A binder for this rhodanese domain-containing protein from Gammaproteobacteria has to recognise a surface of mixed chemistry. The site spans helices and loops, where acidic and amide side chains lie among a tryptophan, small nonpolar residues and exposed backbone. Covering a polar group strips it of water, and the problem is to repay that cost with hydrogen bonds, ion pairs and close packing.

The target sequence is: MKKFNLRHLLASAVIGGLLFSTSAYAGAPSPQTVQGATTVDAAHAKKLWQDGAVFLDTRKQADWDAGHIPEAIHADRKNHDVYNQAAIETQIPKSSAVVSYCNGEDCLRSSETAEDLVHWGYGKVYYFRDGFPAWKSAGNPLE

The starting design, a helical minibinder of 86 residues, is: DEEAEEELEEIEELLENIEEQMEQLQEQMEEFEELMEEMKEASPEDKEKLRKMLQLMAPQIDRMARRLERMMRRLMEDIEEFLEQQ

Modelled complex:
């Protein structure tokens, strides 16, 4: 077997253990939970979608154009002309169940938006942390 | 039986969600009408803000109606499937 010609890698293994510890720090940058919101996975997000929840796509225009959750509202969080309290409240009644999503655990937009919705007085806020990639991987409908 | 009870509970839940969506659509339509009335007496600067709000609301009212239609179609399908299994 030739794939273990890594004799000098055994010498590196002693130090590699410390590198594994630092790799554990490379966990998800977005929070696991948002106070006042319910974290949901793709299966629960699908159920919410079937039940009429409003999906709020916080991603940039190029991501939206490449594909999004059907009947979602696009509100690019970095475009303050479309993402602000007045614009969101104009489009989404306070009684609505609202699901915030982005492109997964490396995207802070969905958690920040869920926090904003809770602060603005929405009572049914859902944080779809795994976002559009998980929705797509689950075989759910796309637009 | 137990499967039939679960199907009925799911149908009832969907019906409740449909009722909630209908109420939300009515709320948005009423808000739209209120903003239209407010525009009649608004200053030029306030009219521009109201116009932007109305432009955001109109497509959302359409989306809410489409979402409601999808849910009602699913309700019909679920009821038909339940009745065929009885």
């Amino acid at each position: 077997m030739k794939k273990f010609n890594l004799r000098h890698l055994l010498a590196s293994a002693v130090i590699g253990g410390l590198l594994f510890s630092t790799s554990a720090y490379a966990g998800a940058p977005s929070p696991q939970t948002v106070q006042g919101a319910t974290t949901v996975d793709a299966a629960h997000a699908k159920k919410l979608w079937q039940d009429g929840a409003v999906f709020l796509d916080t991603r940039k225009q190029a991501d939206w154009d490449a594909g999004h959750i059907p009947e979602a509202i696009h509100a690019d969080r970095k475009n303050h002309d479309v993402y602000n309290q007045a614009a969101i409240e104009t489009q989404i009644p306070k009684s609505s169940a609202v699901v915030s999503y982005c492109n997964g655990e490396d995207c802070l937009r969905s958690s920040e938006t869920a926090e904003d919705l809770v602060h603005w007085g929405y009572g049914k806020v859902y944080y779809f942390r795994d976002g559009f990639p998980a929705w797509k991987s689950a075989g759910n409908p796309l637009e | 039986d137990e499967e039939a009870e679960e199907e009925l509970e799911e149908i009832e839940e969907l019906l409740e969600n449909i009722e909630e969506q209908m109420e939300q659509l009515q709320e948005q339509m009423e808000e739209f009408e209120e903003l239209m009335e407010e525009m009649k007496e608004a200053s030029p600067e306030d009219k521009e803000k109201l116009r932007k709000m109305l432009q955001l609301m109109a497509p959302q009212i359409d989306r809410m109606a489409r979402r409601l239609e999808r849910m009602m179609r699913r309700l019909m399908e679920d009821i038909e499937e339940f009745l065929e299994q009885q």

All the structures and outcomes described here are computed predictions, and none has been checked by experiment. Each round alters the parent, meaning the best design so far, and is judged against it.

The first round puts threonine in place of Gln60, on the binder's second helix, and the predicted affinity is essentially unaltered. Glutamine rests against the target's Ile73 and Gln91. The shorter threonine gives up Ile73 but hydrogen-bonds to Gln91, apparently an even trade, and the parent stays.

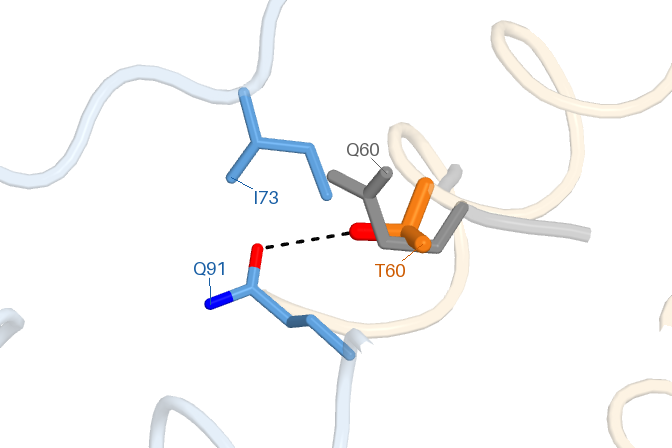
Threonine in place of Gln60 near the target's Ile73 and Gln91, with the old side chain gray, the new one orange and target residues blue. Throughout, dashed lines are the polar contacts of just the one model drawn; the text follows the consensus of the predictions, so the two can differ.

The sequence with arginine in place of Met57, on the same helix, is predicted to bind more loosely. Methionine lies against the target's Thr90, which arginine only grazes, and the binder's Gln28 loses its hydrogen bond to the Thr90 backbone. A new salt bridge from the binder's Arg66 to the target's Glu71 does not compensate. A nonpolar chain probably covers this threonine better than a charged one.

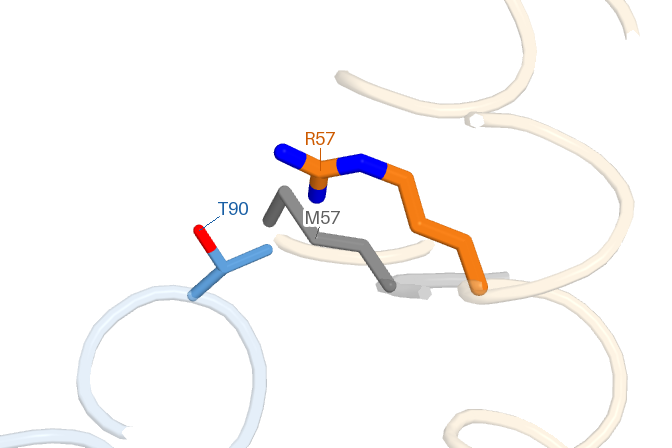
Arginine in place of Met57, beside the target's Thr90.

In the modelled complex, a variant with histidine in place of Gln21, on the first helix, binds about as favorably as the parent. Both residues sit against the target's Gly52 and hydrogen-bond to its backbone, so the imidazole seems able to do the amide's job. The change is not kept.

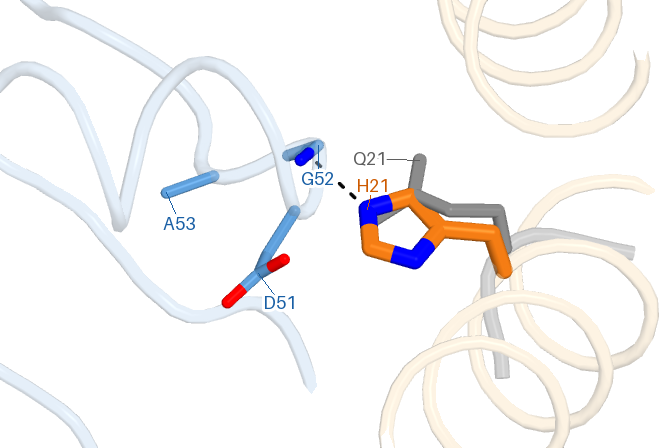
Histidine in place of Gln21, with the target's Asp51, Gly52 and Ala53.

If phenylalanine in place of Arg63 is tested, it should come out behind the parent. This second-helix arginine only brushes the target's Glu71 and Ala72, whereas the ring settles against Glu71. The added contact may be a poor bargain, since it shields a carboxylate while removing a nearby positive charge.

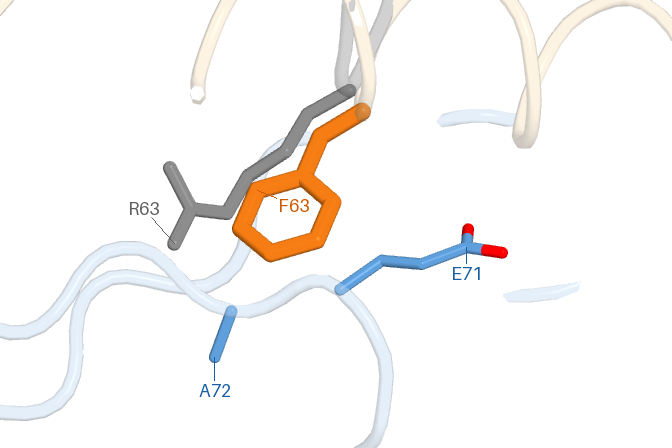
Phenylalanine in place of Arg63, near the target's Glu71 and Ala72.

The next round combines aspartate in place of Glu20, tyrosine in place of Gln28, asparagine in place of Met53 and glutamine in place of Leu56. Predicted affinity is compromised. Tyrosine preserves the contacts with the target's Thr90 backbone and Pro93, and position 53 stays marginal. However, the shorter aspartate loses the salt bridge to the target's Lys124, and glutamine gives up leucine's packing against the target's Ala87 and Gln91. Either loss could contribute.

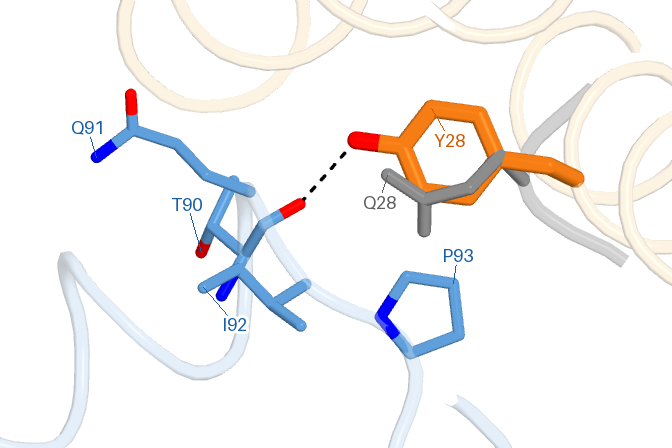
Tyrosine in place of Gln28, with the target's Thr90, Gln91, Ile92 and Pro93.

A sequence carrying leucine in place of Glu13, arginine in place of Glu27, threonine in place of Met57 and glutamate in place of Arg67 is expected to bind far more loosely. It finds no reliable pose, so its contacts cannot be read. In the parent, Arg67 covers the target's Gly52 and Glu71 and bonds to the Glu71 backbone. An acid there could be repelled, although the loss of Met57 is also suspect.

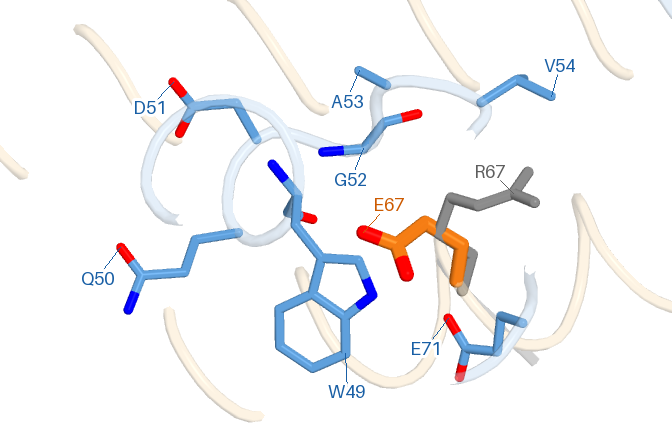
Glutamate in place of Arg67, with the variant laid onto the parent's pose beside the target's Trp49 through Val54 and Glu71.

With methionine in place of Arg70, on the second helix, the modelled complex is far less favorable and has no dependable pose. The arginine lies against the target's Trp49, donates a hydrogen bond to its backbone and forms a salt bridge with the target's Glu71. Methionine has length and flexibility but neither charge nor donor, which probably explains the loss.

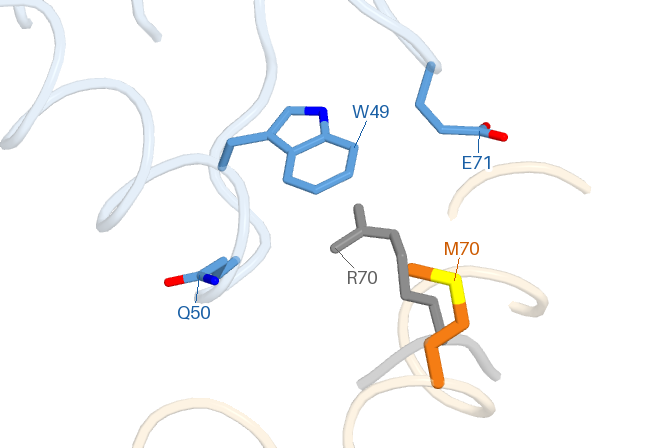
Methionine in place of Arg70, with the target's Trp49, Gln50 and Glu71.

Lysine in place of Glu27, histidine in place of Gln60, lysine in place of Arg63 and methionine in place of Arg74 should together test about level with the parent. Position 27 stays clear of the target. Histidine keeps the packing on the target's Ile73 and Gln91 and adds a bond to the Gln91 backbone. Lys63 meets the target's Glu71 and bonds to the backbone of its Ala72, while Met74 rests on its Gln50. These extra contacts bring no net gain, and the parent stands.

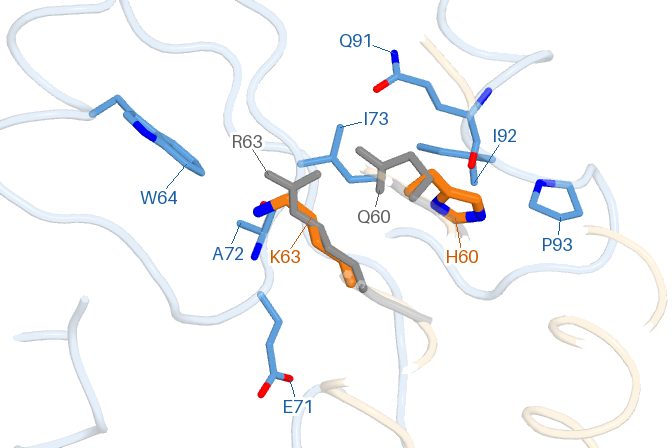
Histidine in place of Gln60 and lysine in place of Arg63, with the target's Trp64, Glu71 to Ile73 and Gln91 to Pro93.

For leucine in place of Asn17, on the first helix, predicted affinity is improved. Both side chains lie against the target's Asp51. Meanwhile the binder's Arg74 gains a hydrogen bond to the target's Gln50 backbone, and the binder's Glu13 is no longer close to the like charge of Asp51. Leucine also favors a helix more than asparagine does, so the benefit may be partly indirect. This variant becomes the parent.

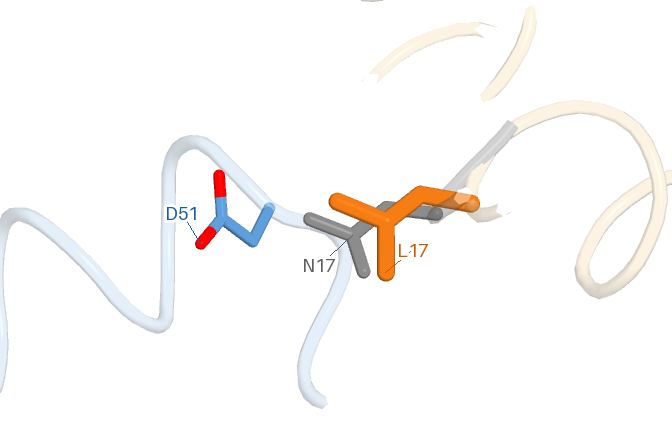
Leucine in place of Asn17, beside the target's Asp51.

The sequence with arginine in place of Gln60, phenylalanine in place of Arg63, tyrosine in place of Arg67 and proline in place of Arg70 is predicted to bind far more loosely. No trustworthy pose emerges. The changes remove the arginines clustered around the target's Glu71, and proline is likely to distort the second helix, but their effects cannot be separated.

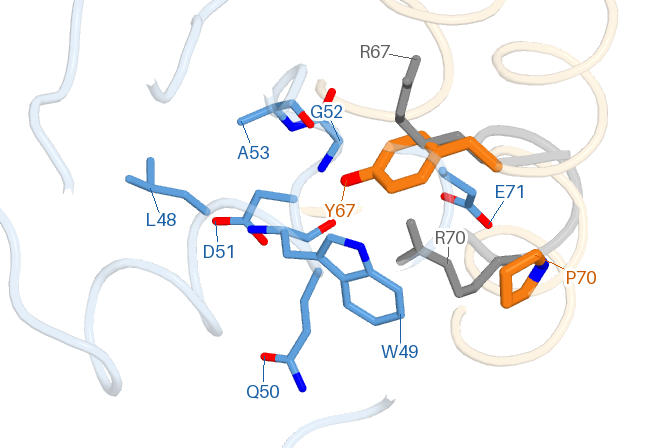
Tyrosine in place of Arg67 and proline in place of Arg70, with the variant laid onto the parent's pose near the target's Leu48 through Ala53 and Glu71.

Methionine in place of Arg70 returns, now on the Leu17 parent, and in the model it binds far less favorably. This time a pose is available. Methionine still lies against the target's Trp49, but the backbone hydrogen bond and the salt bridge are gone, and the binder's Arg74 leaves the target's Gln50. The binder's Arg66 pairs with the target's Glu71 without rescuing the complex. Packing on the tryptophan appears insufficient by itself.

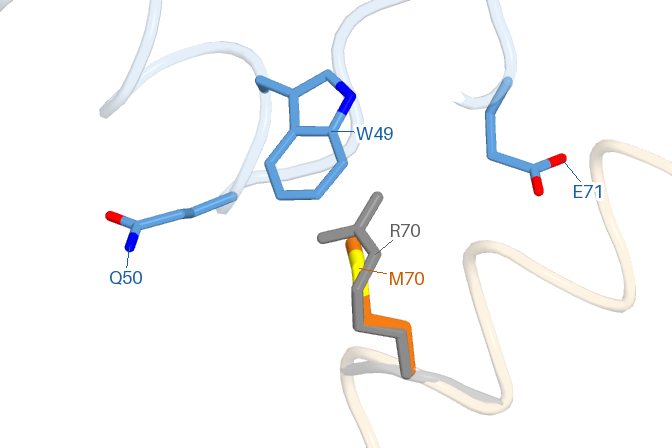
Methionine in place of Arg70 in the Leu17 design, with the target's Trp49, Gln50 and Glu71.

If glutamate in place of Arg70 is tested, it should fall far behind the parent. The variant has no settled pose. A carboxylate cannot donate a hydrogen bond to the target's Trp49 backbone, and it would presumably repel the target's Glu71, which arginine attracts.

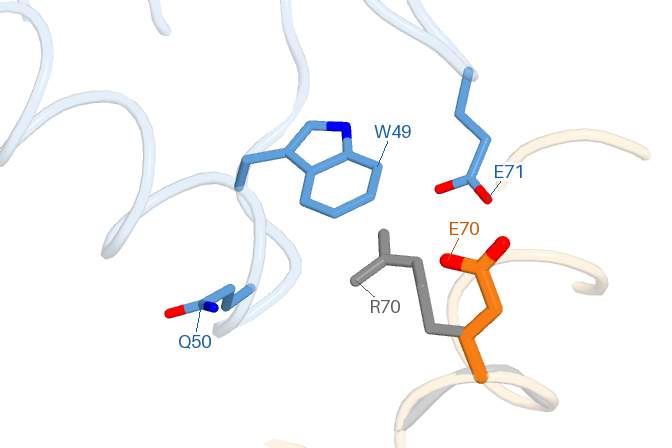
Glutamate in place of Arg70, with the variant laid onto the parent's pose beside the target's Trp49, Gln50 and Glu71.

Another round brings arginine in place of Gln24, lysine in place of Arg67, tyrosine in place of Arg70 and phenylalanine in place of Met71. Predicted affinity is severely compromised, and the binder cannot be placed with confidence. In the parent, Gln24 bonds to the target's Ser95 and Met71 covers its Asp51 and Gly52. Losing Arg70 could account for the result, though the other changes may add to it.

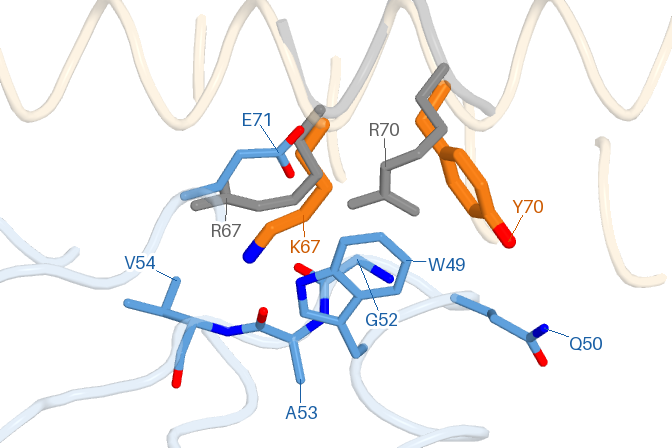
Tyrosine in place of Arg70 and lysine in place of Arg67, with the variant laid onto the parent's pose near the target's Trp49, Gln50, Gly52 to Val54 and Glu71.

A sequence with threonine in place of Leu17, glutamine in place of Glu20, tyrosine in place of Arg67 and lysine in place of Arg70 is expected to bind much more loosely. Again the pose is uncertain. Lysine keeps the charge but lacks the broad guanidinium group that can engage the target's Trp49 backbone and Glu71 together. With Leu17 and the Glu20 salt bridge also removed, this is no clean test of lysine.

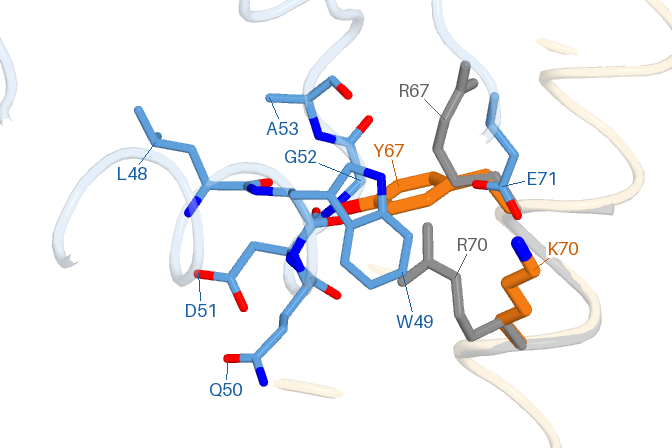
Lysine in place of Arg70 and tyrosine in place of Arg67, with the variant laid onto the parent's pose near the target's Leu48 through Ala53 and Glu71.

In the modelled complex, glutamine in place of Arg67 binds about as favorably as the parent. It keeps the packing on the target's Gly52 and adds a bond to the target's Ala53 backbone, while the binder's Gln21 loses its hold on Gly52 and Arg63 loses its bond to the target's Ala72. A positive charge thus seems dispensable at 67, but the change is not adopted.

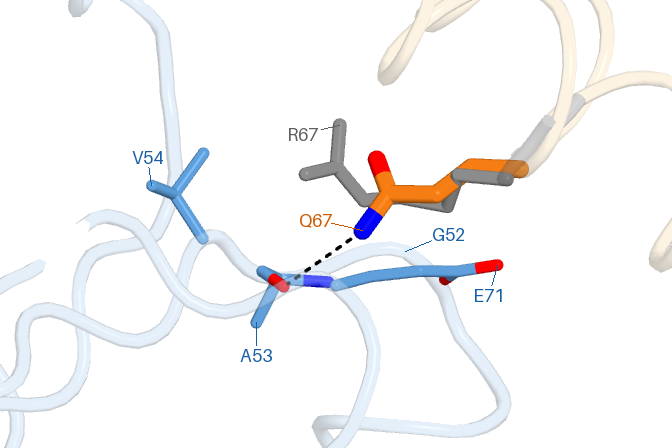
Glutamine in place of Arg67, with the target's Gly52, Ala53, Val54 and Glu71.

Asparagine in place of Gln60 should come out ahead of the parent if tested. The shorter amide leaves the target's Ile73, stays against Gln91 and hydrogen-bonds to its backbone. Contact with the target's Pro93 passes from the binder's Gln28 to Gln24. Histidine made a similar backbone bond in a round with no net gain, so the compact fit may matter as well as the bond. Asn60 is carried forward.

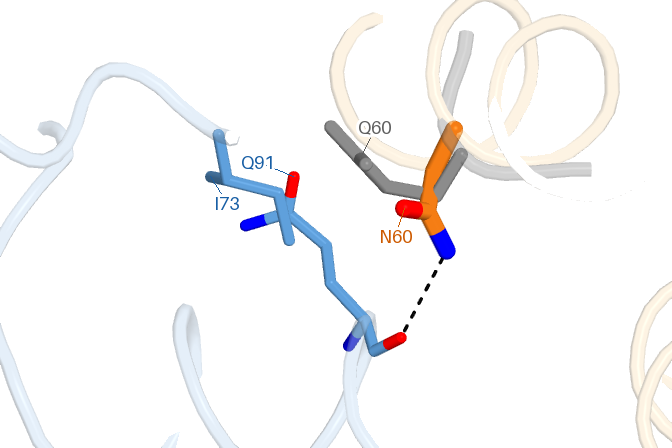
Asparagine in place of Gln60, near the target's Ile73 and Gln91.

With phenylalanine in place of Gln21, glutamate in place of Gln26, methionine in place of Leu56 and glutamate in place of Met76, predicted affinity drops sharply. No credible pose remains. Positions 26 and 76 have no lasting target contact in the parent. Phenylalanine cannot reproduce the hydrogen bond to the target's Gly52, and methionine may fit the target's Ala87 and Gln91 differently from leucine, but the cause is unresolved.

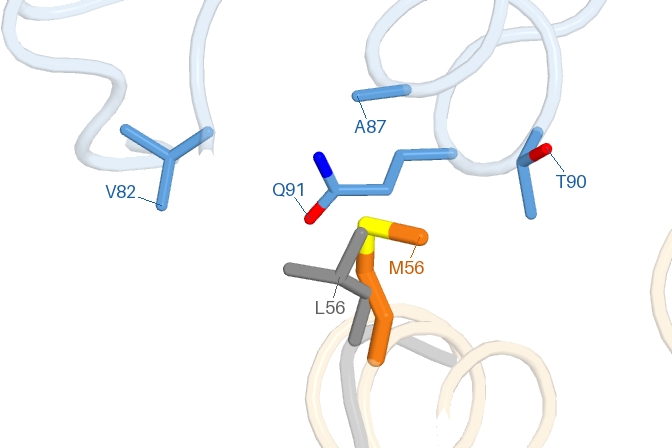
Methionine in place of Leu56, with the target's Val82, Ala87, Thr90 and Gln91.

The sequence containing isoleucine in place of Leu17, valine in place of Glu20, alanine in place of Leu56 and lysine in place of Arg63 is predicted to bind far more loosely. Isoleucine still meets the target's Asp51, and valine loses only marginal contacts. Alanine is too short to reach the target's Ala87 and scarcely meets its Gln91. Lysine trades arginine's contacts with the target's Ile73 and Gln91 for a bond to the Ala72 backbone, and the binder's Asn60 exchanges its Gln91 backbone bond for one to the side chain. A weaker hold around Gln91 is a plausible cause.

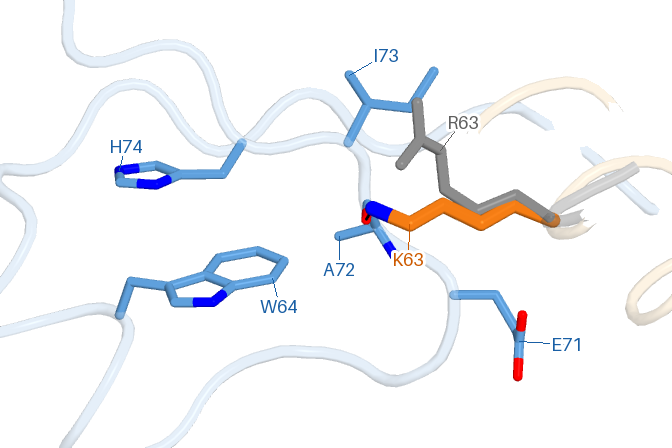
Lysine in place of Arg63, with the parent laid onto the new pose near the target's Trp64 and Glu71 through His74.

A variant with alanine in place of Leu15, histidine in place of Gln21, glutamate in place of Met72 and tyrosine in place of Arg74 binds more favorably than the parent in the model. Positions 15 and 72 make no lasting target contact, and histidine retains the bond to the target's Gly52. Arg74 bonds to the target's Gln50 backbone and pairs with its Asp51, but also lies near its positively charged Lys47. Tyrosine gives up those bonds, removes the repulsion and packs against the target's Trp49 and Gln50. It is a likely contributor, though never tried alone, and all four changes are kept.

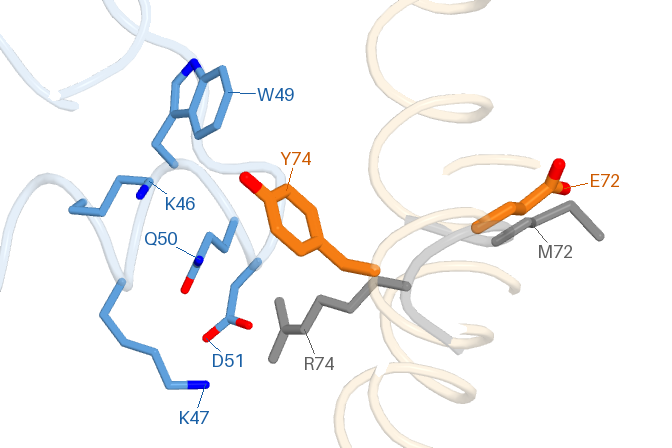
Tyrosine in place of Arg74 and glutamate in place of Met72, with the target's Lys46, Lys47, Trp49, Gln50 and Asp51.

This variant is the best design overall, with a confidently modelled interface and a predicted affinity far better than that of the start. It carries Ala15, Leu17, His21, Asn60, Glu72 and Tyr74.

Its sequence is: DEEAEEELEEIEELAELIEEHMEQLQEQMEEFEELMEEMKEASPEDKEKLRKMLQLMAPNIDRMARRLERMERYLMEDIEEFLEQQ

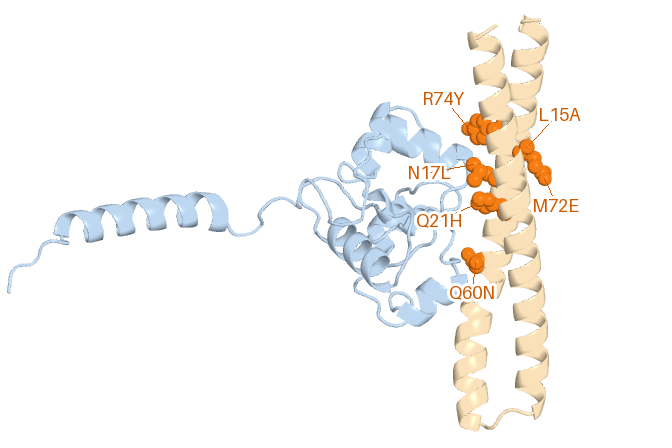
The final complex, with the target pale blue, the binder pale orange and the side chains that differ from the start shown as orange spheres.

The predictions favor, above all, arginine at binder position 70, where one side chain joins the target's Trp49 and Glu71. Arg63, Arg66 and Arg67 surround the same glutamate, although glutamine is tolerated at 67. Nearby, the favored design covers the target's stretch from Trp49 to Gly52 with Leu17, Met71 and Tyr74, and offers the Gly52 backbone a hydrogen bond from glutamine or histidine at 21.

Around the target's Ala87, Thr90 and Gln91, the predictions favor nonpolar bulk from the binder's Leu56 and Met57 and a short amide at 60. The binder's Gln24 and Gln28 add bonds to the target's Ser95 and Thr90 backbone. The predictions disfavor a neutral or acidic replacement at 70, phenylalanine at 63 and arginine at 57, and, less certainly because other changes came with them, an acid at 67 or a small or polar residue at 56.